Designing a minibinder for steroid delta-isomerase

How does a small helical protein grip a site that is largely oily yet also holds charged groups? Steroid delta-isomerase from Gammaproteobacteria poses this problem, with aromatic and aliphatic side chains lying alongside aspartates and an arginine. Covering nonpolar surface is generally favorable, while stripping water from a charge has a cost.

Target sequence: MTDAAHMKQVVENYIKAISTENLDMIREIYADNGTVEDPVGTPQHEGIDAILKFYGAIKGLGVKLELTGAVRCAGNAAAFPFKAKIGPTTMEVIDVFEFNEAGKVTSMRAYWGAENRY

Starting binder, 64 residues: NEEERERRLARYGRFISLLYGLYKRAKREGDEKTIETVKSLIQRLREFWSEEDVKDIEELILNV

Folding the sequences together gives this model.
Amino acid sequence: MTDAAHMKQVVENYIKAISTENLDMIREIYADNGTVEDPVGTPQHEGIDAILKFYGAIKGLGVKLELTGAVRCAGNAAAFPFKAKIGPTTMEVIDVFEFNEAGKVTSMRAYWGAENRY
Amino acid sequence: NEEERERRLARYGRFISLLYGLYKRAKREGDEKTIETVKSLIQRLREFWSEEDVKDIEELILNV
């Protein structure tokens, strides 16, 4: 079972990784066999190579993330609310991370839709 | 069809949605510099995405 302090640290690292466009940090966060489903209900990005391709596509866009509430940890999962900004555009999102025994993210699911964009 | 197109575009997730919002606001405000910046960013995506995916993003964002 992954410790909540570690899960909270990984969420903070993720926020920083996206905001500074640091793909090396993204690589360290995810398990090699991890998945990203963004938003939930769409085809997953499966495996570290697909995940890095997904995040690499945003390089140069200037996306900034900011937590809007506490990171909630239960079992081997952390759920956290944040807003993502590019210029005057904002999207409010909830992500859920699931972790393996080594403390790597094996699943990221993002909850948002068109109504969450301002 | 629009449903199939949206499923393909959804693989780019929230970041394409943010870019779309930026473009639509810039278009409403007549901000030509931001419009050209969005077009330039889309052109740079080809290193990471297929040309078909880039075209679909352009059609969604730019209404072409």
């Amino acid at each position: 079972m992954t410790d909540a302090a570690h899960m909270k640290q990984v969420v903070e690292n993720y926020i920083k990784a996206i905001s500074t466009e640091n793909l090396d940090m993204i690589r360290e966060i995810y398990a090699d066999n991890g998945t990203v489903e963004d938003p939930v209900g769409t085809p997953q990005h499966e495996g570290i190579d697909a995940i890095l391709k997904f995040y690499g596509a945003i390089k140069g866009l200037g996306v900034k993330l900011e937590l809007t509430g506490a990171v909630r940890c239960a079992g081997n999962a952390a759920a956290f609310p944040f807003k993502a900004k590019i210029g005057p555009t904002t999207m409010e999102v909830i992500d859920v991370f699931e972790f393996n025994e080594a403390g790597k993210v094996t699943s990221m699911r993002a909850y948002w839709g068109a109504e969450n964009r301002y | 069809n629009e449903e199939e197109r949206e499923r393909r575009l959804a693989r780019y997730g929230r970041f394409i949605s943010l870019l779309y919002g930026l473009y639509k606001r810039a278009k409403r405000e007549g901000d030509e510099k931001t419009i050209e910046t969005v077009k330039s960013l889309i052109q740079r995506l080809r290193e990471f995405w297929s040309e078909e995916d880039v075209k679909d993003i352009e059609e969604l964002i730019l209404n072409v």

Every verdict on binding here comes from a prediction, and the structures too are computed rather than measured. Each design is made from the current lead, initially the starting binder, and compared with it. All swaps are in the binder, and target residues are always identified as such.

Q: Proline goes in place of Gly13, a loop residue grazing target Asp38, Pro39, Phe54 and Trp112, and phenylalanine in place of Leu18, which rests against a patch including target Ala84, Ile86 and Met91. Is this design predicted to bind worse than the start?

A: Yes, far worse. No reliable binding position emerges. Proline may strain the loop or phenylalanine may crowd the patch, but their effects cannot be separated.

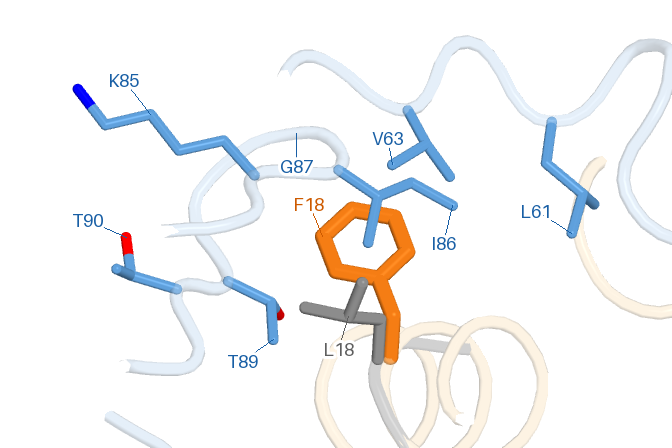
Phenylalanine (orange) in place of Leu18 (gray), overlaid on the earlier pose, with target residues including Val63, Ile86 and Thr89 in blue. Throughout, dashed lines are the polar contacts of just the one model drawn; a bond that most other predictions lack is treated as absent in the text.

Q: In the second helix, tyrosine goes in place of Leu18, on that same patch, and phenylalanine in place of Arg25, which leans on target Pro88. Does the pair improve predicted binding, or is it a liability?

A: It improves it greatly, and both swaps enter the current lead. Tyr18 keeps most of the patch, adding target Leu61 and leaving target Thr89 and Thr90. Phe25 covers target Pro88 and Thr89, and elsewhere binder Glu6 gains a salt bridge to target Arg117. Either ring might improve nonpolar packing, so this design alone credits neither.

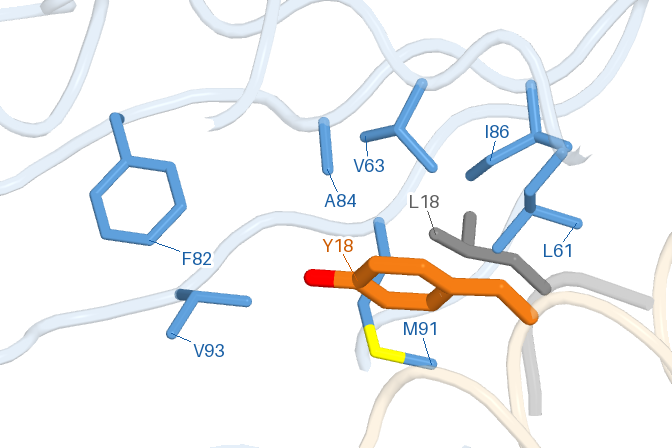
Tyrosine in place of Leu18, among target Leu61, Val63, Ala84, Ile86 and Met91.

Q: Consider threonine in place of Ser17, which touches target Trp112 and hydrogen-bonds to target Arg117, with asparagine in place of Leu41, which lies against target Gly60 and Leu61 from the third helix. Is the expected binder better, worse or equivalent?

A: Much worse. Thr17 keeps the packing and a backbone hydrogen bond but loses the side-chain bond to the arginine. Asn41 trades its packing for a hydrogen bond to the backbone of target Gly60. Either loss could be responsible.

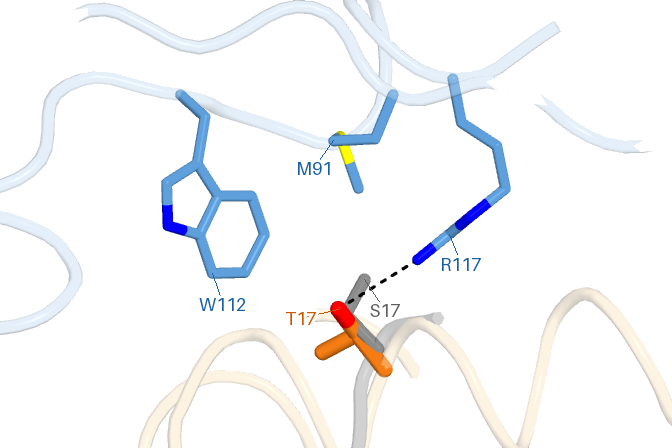
Threonine in place of Ser17, beside target Met91, Trp112 and Arg117.

Q: Tryptophan goes in place of Arg14, and isoleucine in place of Ser17. From the second helix, Arg14 forms salt bridges with target Asp38 and Asp95 and hydrogen-bonds to target Tyr14, while Ser17 bonds to target Arg117. Gain, loss or no change in predicted binding?

A: A large loss, with no trustworthy model of the complex. Both swaps trade polar groups for hydrophobic bulk, which probably leaves the target's charges without partners.

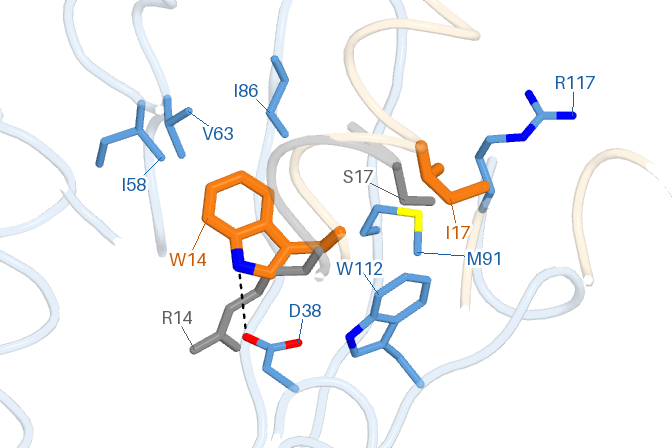
Tryptophan in place of Arg14 and isoleucine in place of Ser17, with target Asp38, Trp112 and Arg117.

Q: In the first helix, methionine goes in place of Ala10, which sits against target Pro39 and Trp112, and leucine in place of Arg11, which meets target Pro43. Is modelled binding weaker than for the current lead?

A: Yes, far weaker, and the binder cannot be placed with confidence. Methionine may need more room than alanine leaves, though the leucine could also be at fault.

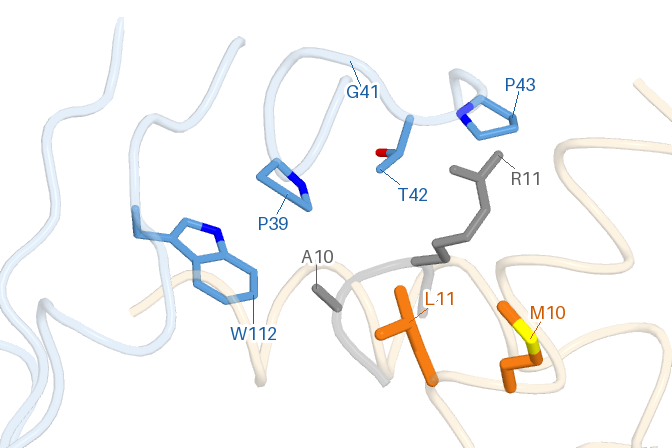
Methionine in place of Ala10 and leucine in place of Arg11, overlaid on the earlier pose near target Pro39, Pro43 and Trp112.

Q: Phe15, in the second helix, nestles among target Phe54, Tyr55, Ala57, Ile58 and Leu61. Does leucine in its place help predicted binding, or is it a liability?

A: It is a severe liability, leaving the binding position uncertain. Leucine is also hydrophobic, so oiliness alone seems insufficient. This pocket probably needs the size and flat face of the ring.

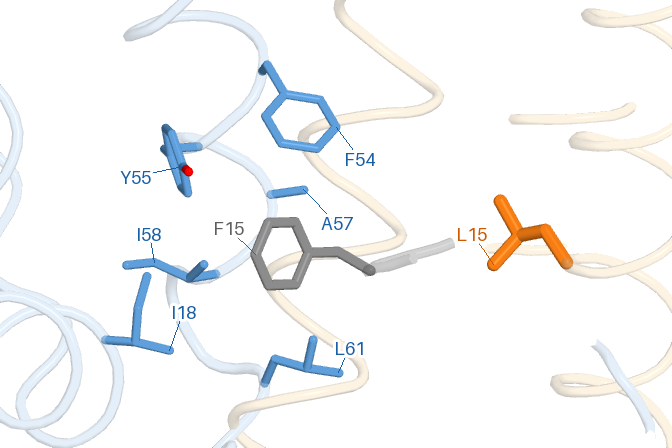
Leucine in place of Phe15, overlaid on the earlier pose among target Phe54, Tyr55 and Ile58.

Q: Evaluate methionine in place of Arg14, the partner of target Asp38, Asp95 and Tyr14. Is the predicted binder better, worse or equivalent?

A: Far worse. Met14 fits against target Phe82, Met91, Val93 and Trp112 and makes a backbone hydrogen bond to target Asp38, but the salt bridges and the bond to the tyrosine vanish. Extra packing apparently cannot pay for covering acidic groups without a countercharge.

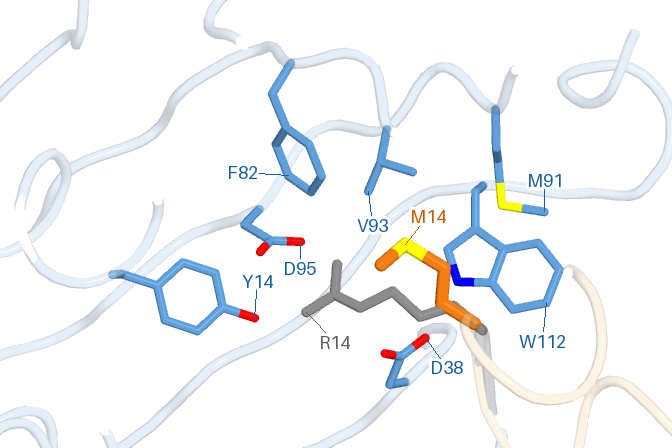
Methionine in place of Arg14, with target Tyr14, Asp38, Phe82, Asp95 and Trp112.

Q: Gly13 only brushes target Asp38, Phe54 and Trp112. Is a gain, a loss or no change expected from tryptophan in its place?

A: A large loss, and no dependable complex. Sparse contact need not mean spare room. Glycine may permit a close approach, or a backbone shape that other residues resist.

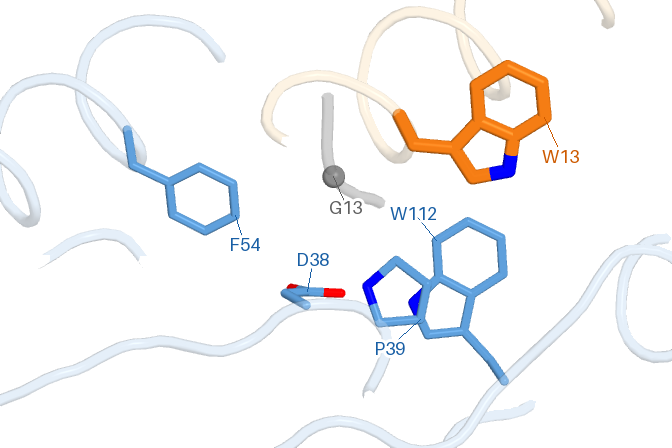
Tryptophan in place of Gly13, near target Asp38, Pro39, Phe54 and Trp112.

Q: Tyrosine goes in place of Glu6, a first-helix residue that touches target Ala114 and pairs with target Arg117. Tryptophan goes in place of Gly21, which skims target Thr89 and Arg117 from the second helix. Is predicted binding worse than for the current lead?

A: Yes, much worse. Tyr6 lies along target Trp112, Gly113 and Ala114, bonding to the alanine's backbone, and Trp21 meets target Met91 and Arg117. The salt bridge is gone and binder Ala10 leaves target Trp112, losses that may outweigh the new contacts.

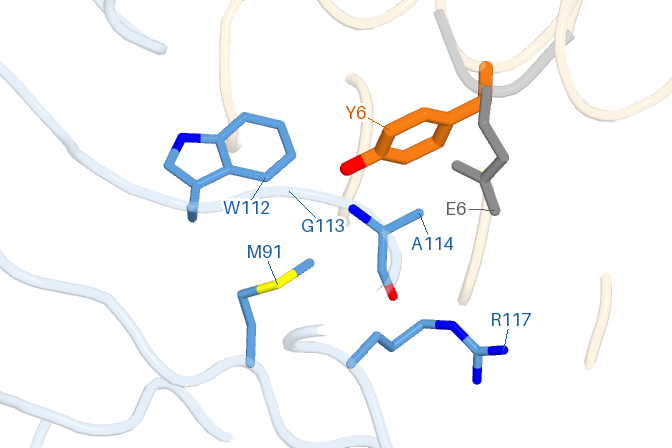
Tyrosine in place of Glu6, beside target Trp112, Gly113, Ala114 and Arg117.

Q: Valine goes in place of Tyr12, which hardly reaches target Phe54 from the first helix, and glutamate in place of Ser17, the neighbor of target Trp112 and Arg117. Is this an improvement in computed binding or a liability?

A: A major liability, with no credible placement of the binder. Glutamate could in principle pair with the arginine, but may be too long here. Valine, a poor helix former, could also contribute.

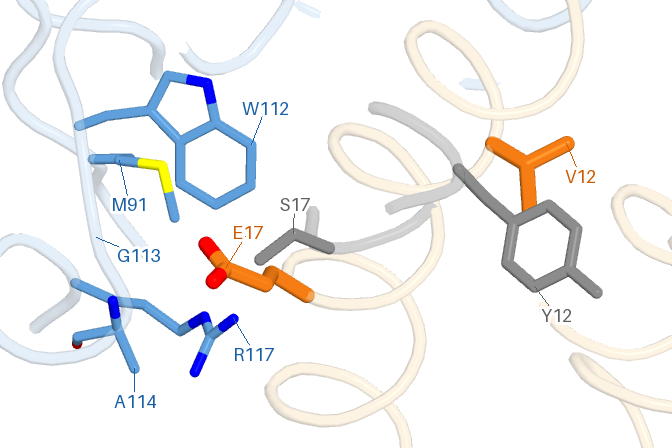
Glutamate in place of Ser17 and valine in place of Tyr12, overlaid on the earlier pose with target Trp112 and Arg117.

Q: Take aspartate in place of Gly21, which makes only glancing contact with target Thr89 and Arg117. Better, worse or equivalent in predicted binding?

A: Far worse, even though Asp21 forms a salt bridge with target Arg117. Binder Ser17 loses its side-chain bond to that arginine, and binder Glu6 leaves target Ala114. The new charge may disturb an existing polar network.

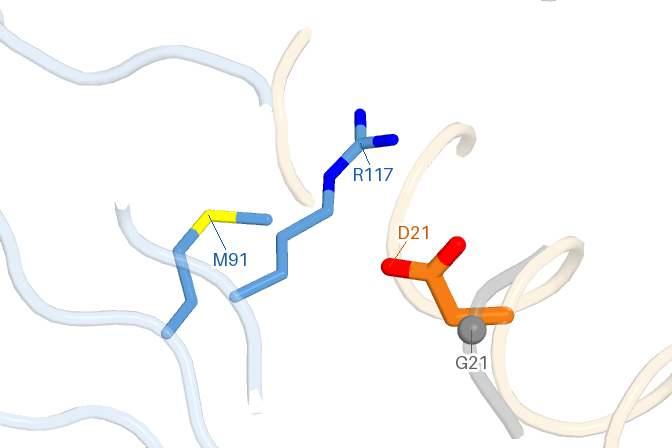
Aspartate in place of Gly21, beside target Met91 and Arg117.

Q: Tyrosine goes in place of Glu6 on its own, replacing the salt-bridge partner of target Arg117. Gain, loss or no change in modelled binding?

A: A large loss. Tyr6 contacts target Ala114 and Arg117 and hydrogen-bonds to the latter, while binder Ser17 again loses its side-chain bond. A neutral hydrogen bond appears to be a poor substitute for this charge pair.

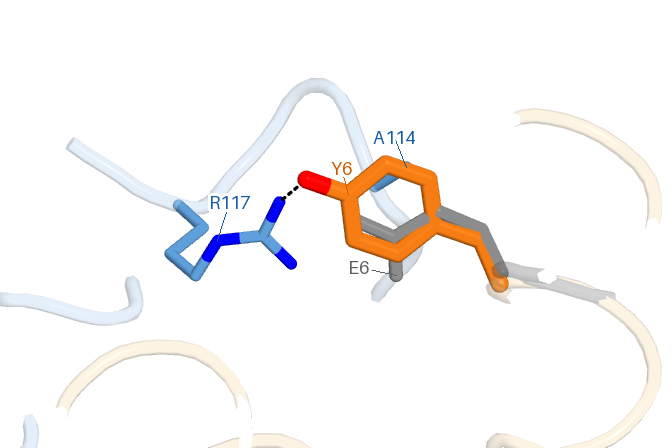
Tyrosine in place of Glu6, with target Ala114 and Arg117.

Q: Tyrosine goes in place of Gly13, close to target Asp38, Phe54 and Trp112, and isoleucine in place of Leu45, which rests on target Ala57 from the third helix. Is this design expected to bind worse than the current lead?

A: Yes, by a wide margin, and its position is unresolved. Crowding at position 13 would fit the tryptophan result, while the isoleucine's own effect remains unknown.

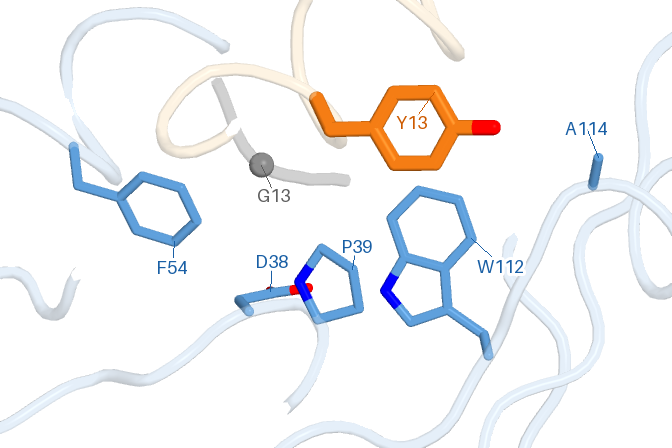
Tyrosine in place of Gly13, near target Asp38, Pro39, Phe54 and Trp112.

Q: Arginine goes in place of Gly13, which lightly touches target Asp38, and aspartate in place of Arg44, a third-helix residue lying against target Lys59. Do they improve predicted binding or hinder it?

A: They hinder it badly. Both new charges look complementary to their neighbors, yet no convincing complex results. Losing the glycine is again a plausible cause, although the aspartate may share the blame.

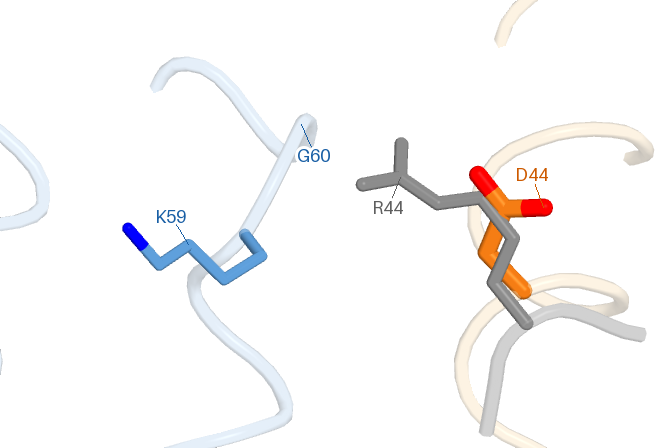
Aspartate in place of Arg44, overlaid on the earlier pose beside target Lys59 and Gly60.

Q: Weigh leucine in place of Glu6, which engages target Ala114 and Arg117, together with leucine in place of Tyr12, at the fringe of target Phe54. Is the modelled binder better, worse or equivalent?

A: Much worse. Leu12 stays as peripheral as the tyrosine, and Leu6 merely grazes target Arg117. The missing salt bridge is the likelier explanation, since it also fits the tyrosine swaps at position 6.

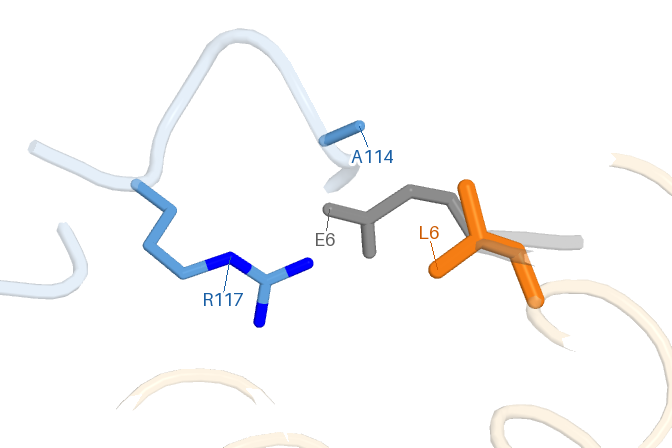
Leucine in place of Glu6, with target Ala114 and Arg117.

Q: Tryptophan goes in place of Tyr12, in faint contact with target Phe54, and histidine in place of Arg14, which bridges target Asp38 and Asp95. Is the prediction a gain, a loss or no change?

A: A large loss, without a reliable binding position. Histidine is shorter than arginine and mostly uncharged, so it probably cannot satisfy the aspartates. The tryptophan's share is unknown.

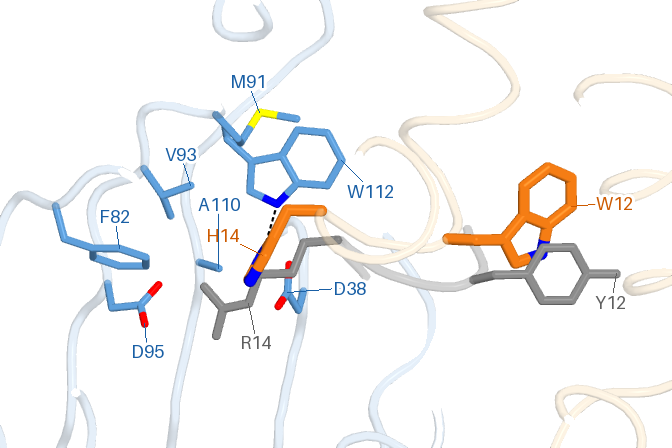
Histidine in place of Arg14 and tryptophan in place of Tyr12, with target Asp38, Asp95 and Trp112.

Q: Asparagine goes in place of Leu22, which meets target Ile86 from the second helix, and tyrosine in place of Phe48, which covers target Lys53 and Gly56 from the third. Is predicted binding poorer than for the current lead?

A: Yes, far poorer. Both keep their neighbors, and Asn22 adds a hydrogen bond to target Thr89, so the local contacts do not explain the drop. Changes elsewhere may matter, including binder Phe25 slipping off that threonine.

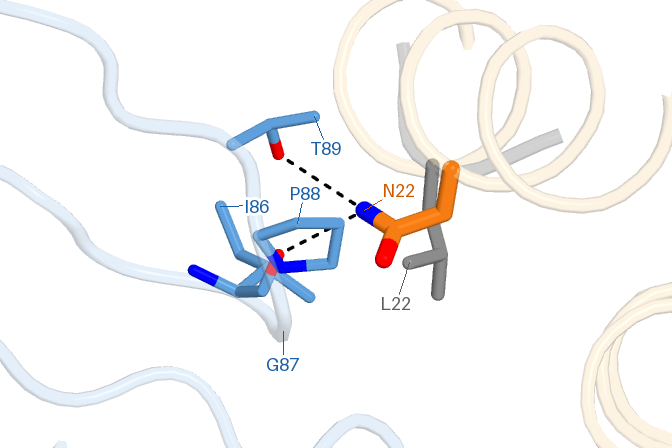
Asparagine in place of Leu22, beside target Ile86, Pro88 and Thr89.

Q: Tyr18 lies among target Leu61, Val63, Ala84, Ile86 and Met91. Does leucine in its place improve predicted binding, or is it a liability?

A: It improves it, and this design becomes the current lead. Leu18 settles against target Ala84, Ile86, Thr89, Thr90 and Met91. Binder Phe15 gains target Ile18 and Val63, and binder Leu22 regains a backbone hydrogen bond to target Thr89. The smaller side chain may let its neighbors seat more closely.

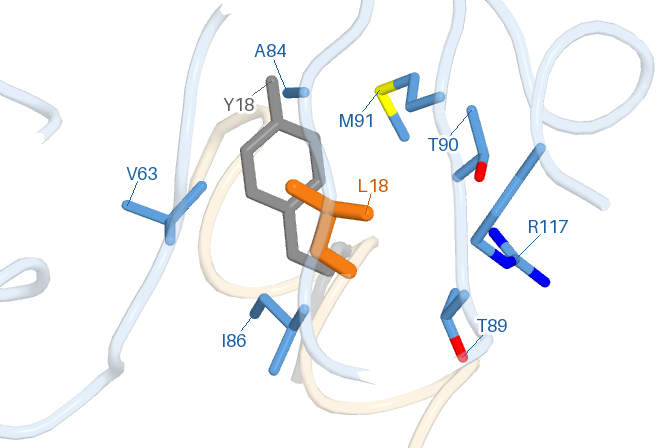
Leucine in place of Tyr18, among target Ala84, Ile86, Thr89, Thr90 and Met91.

That design is the best overall: NEEERERRLARYGRFISLLYGLYKFAKREGDEKTIETVKSLIQRLREFWSEEDVKDIEELILNV

It differs from the start only by phenylalanine in place of Arg25, yet its predicted binding is far better. The gain therefore belongs to that swap, plausibly because an aromatic face suits the ring of target Pro88 better than a flexible, charged chain does. Tyr18 enters alongside a helpful swap but proves a handicap once tested separately.

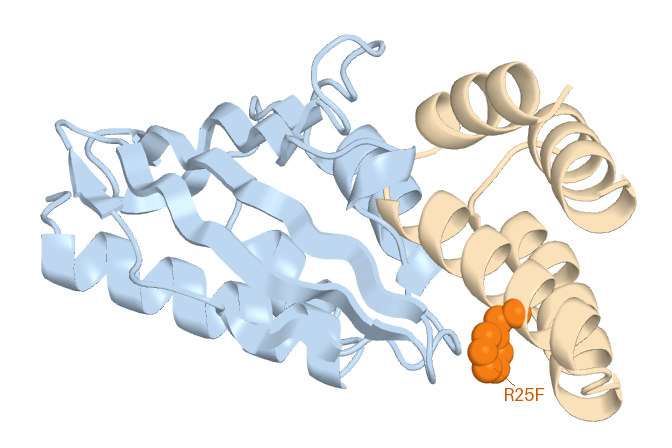
The whole final complex, with the target pale blue, the binder pale orange and phenylalanine in place of Arg25 as orange spheres.

For this target, the predictions favor an interface carried by the binder's second helix. Position 14 calls for arginine, long and positive, to pair with target Asp38 and Asp95. Position 15 prefers phenylalanine to leucine in the pocket around target Phe54, Tyr55 and Ile58. Position 18 prefers leucine to tyrosine against target Ile86 and Met91, and position 25 prefers phenylalanine to arginine over target Pro88.

Around that core, they favor acidic Glu6 facing target Arg117, and glycine at positions 13 and 21. The best design also keeps small Ala10 and Ser17 beside target Trp112, Leu22 by target Thr89, and hydrophobic Leu41, Leu45, Phe48 and Trp49 along the target stretch from Lys53 to Leu61, although none of these is tested alone.

The predictions argue against adding bulk at position 13, adding an acid at position 21, and giving up the charge pairs at positions 6 and 14 for extra packing. Here a new contact has to be weighed against the ones it displaces.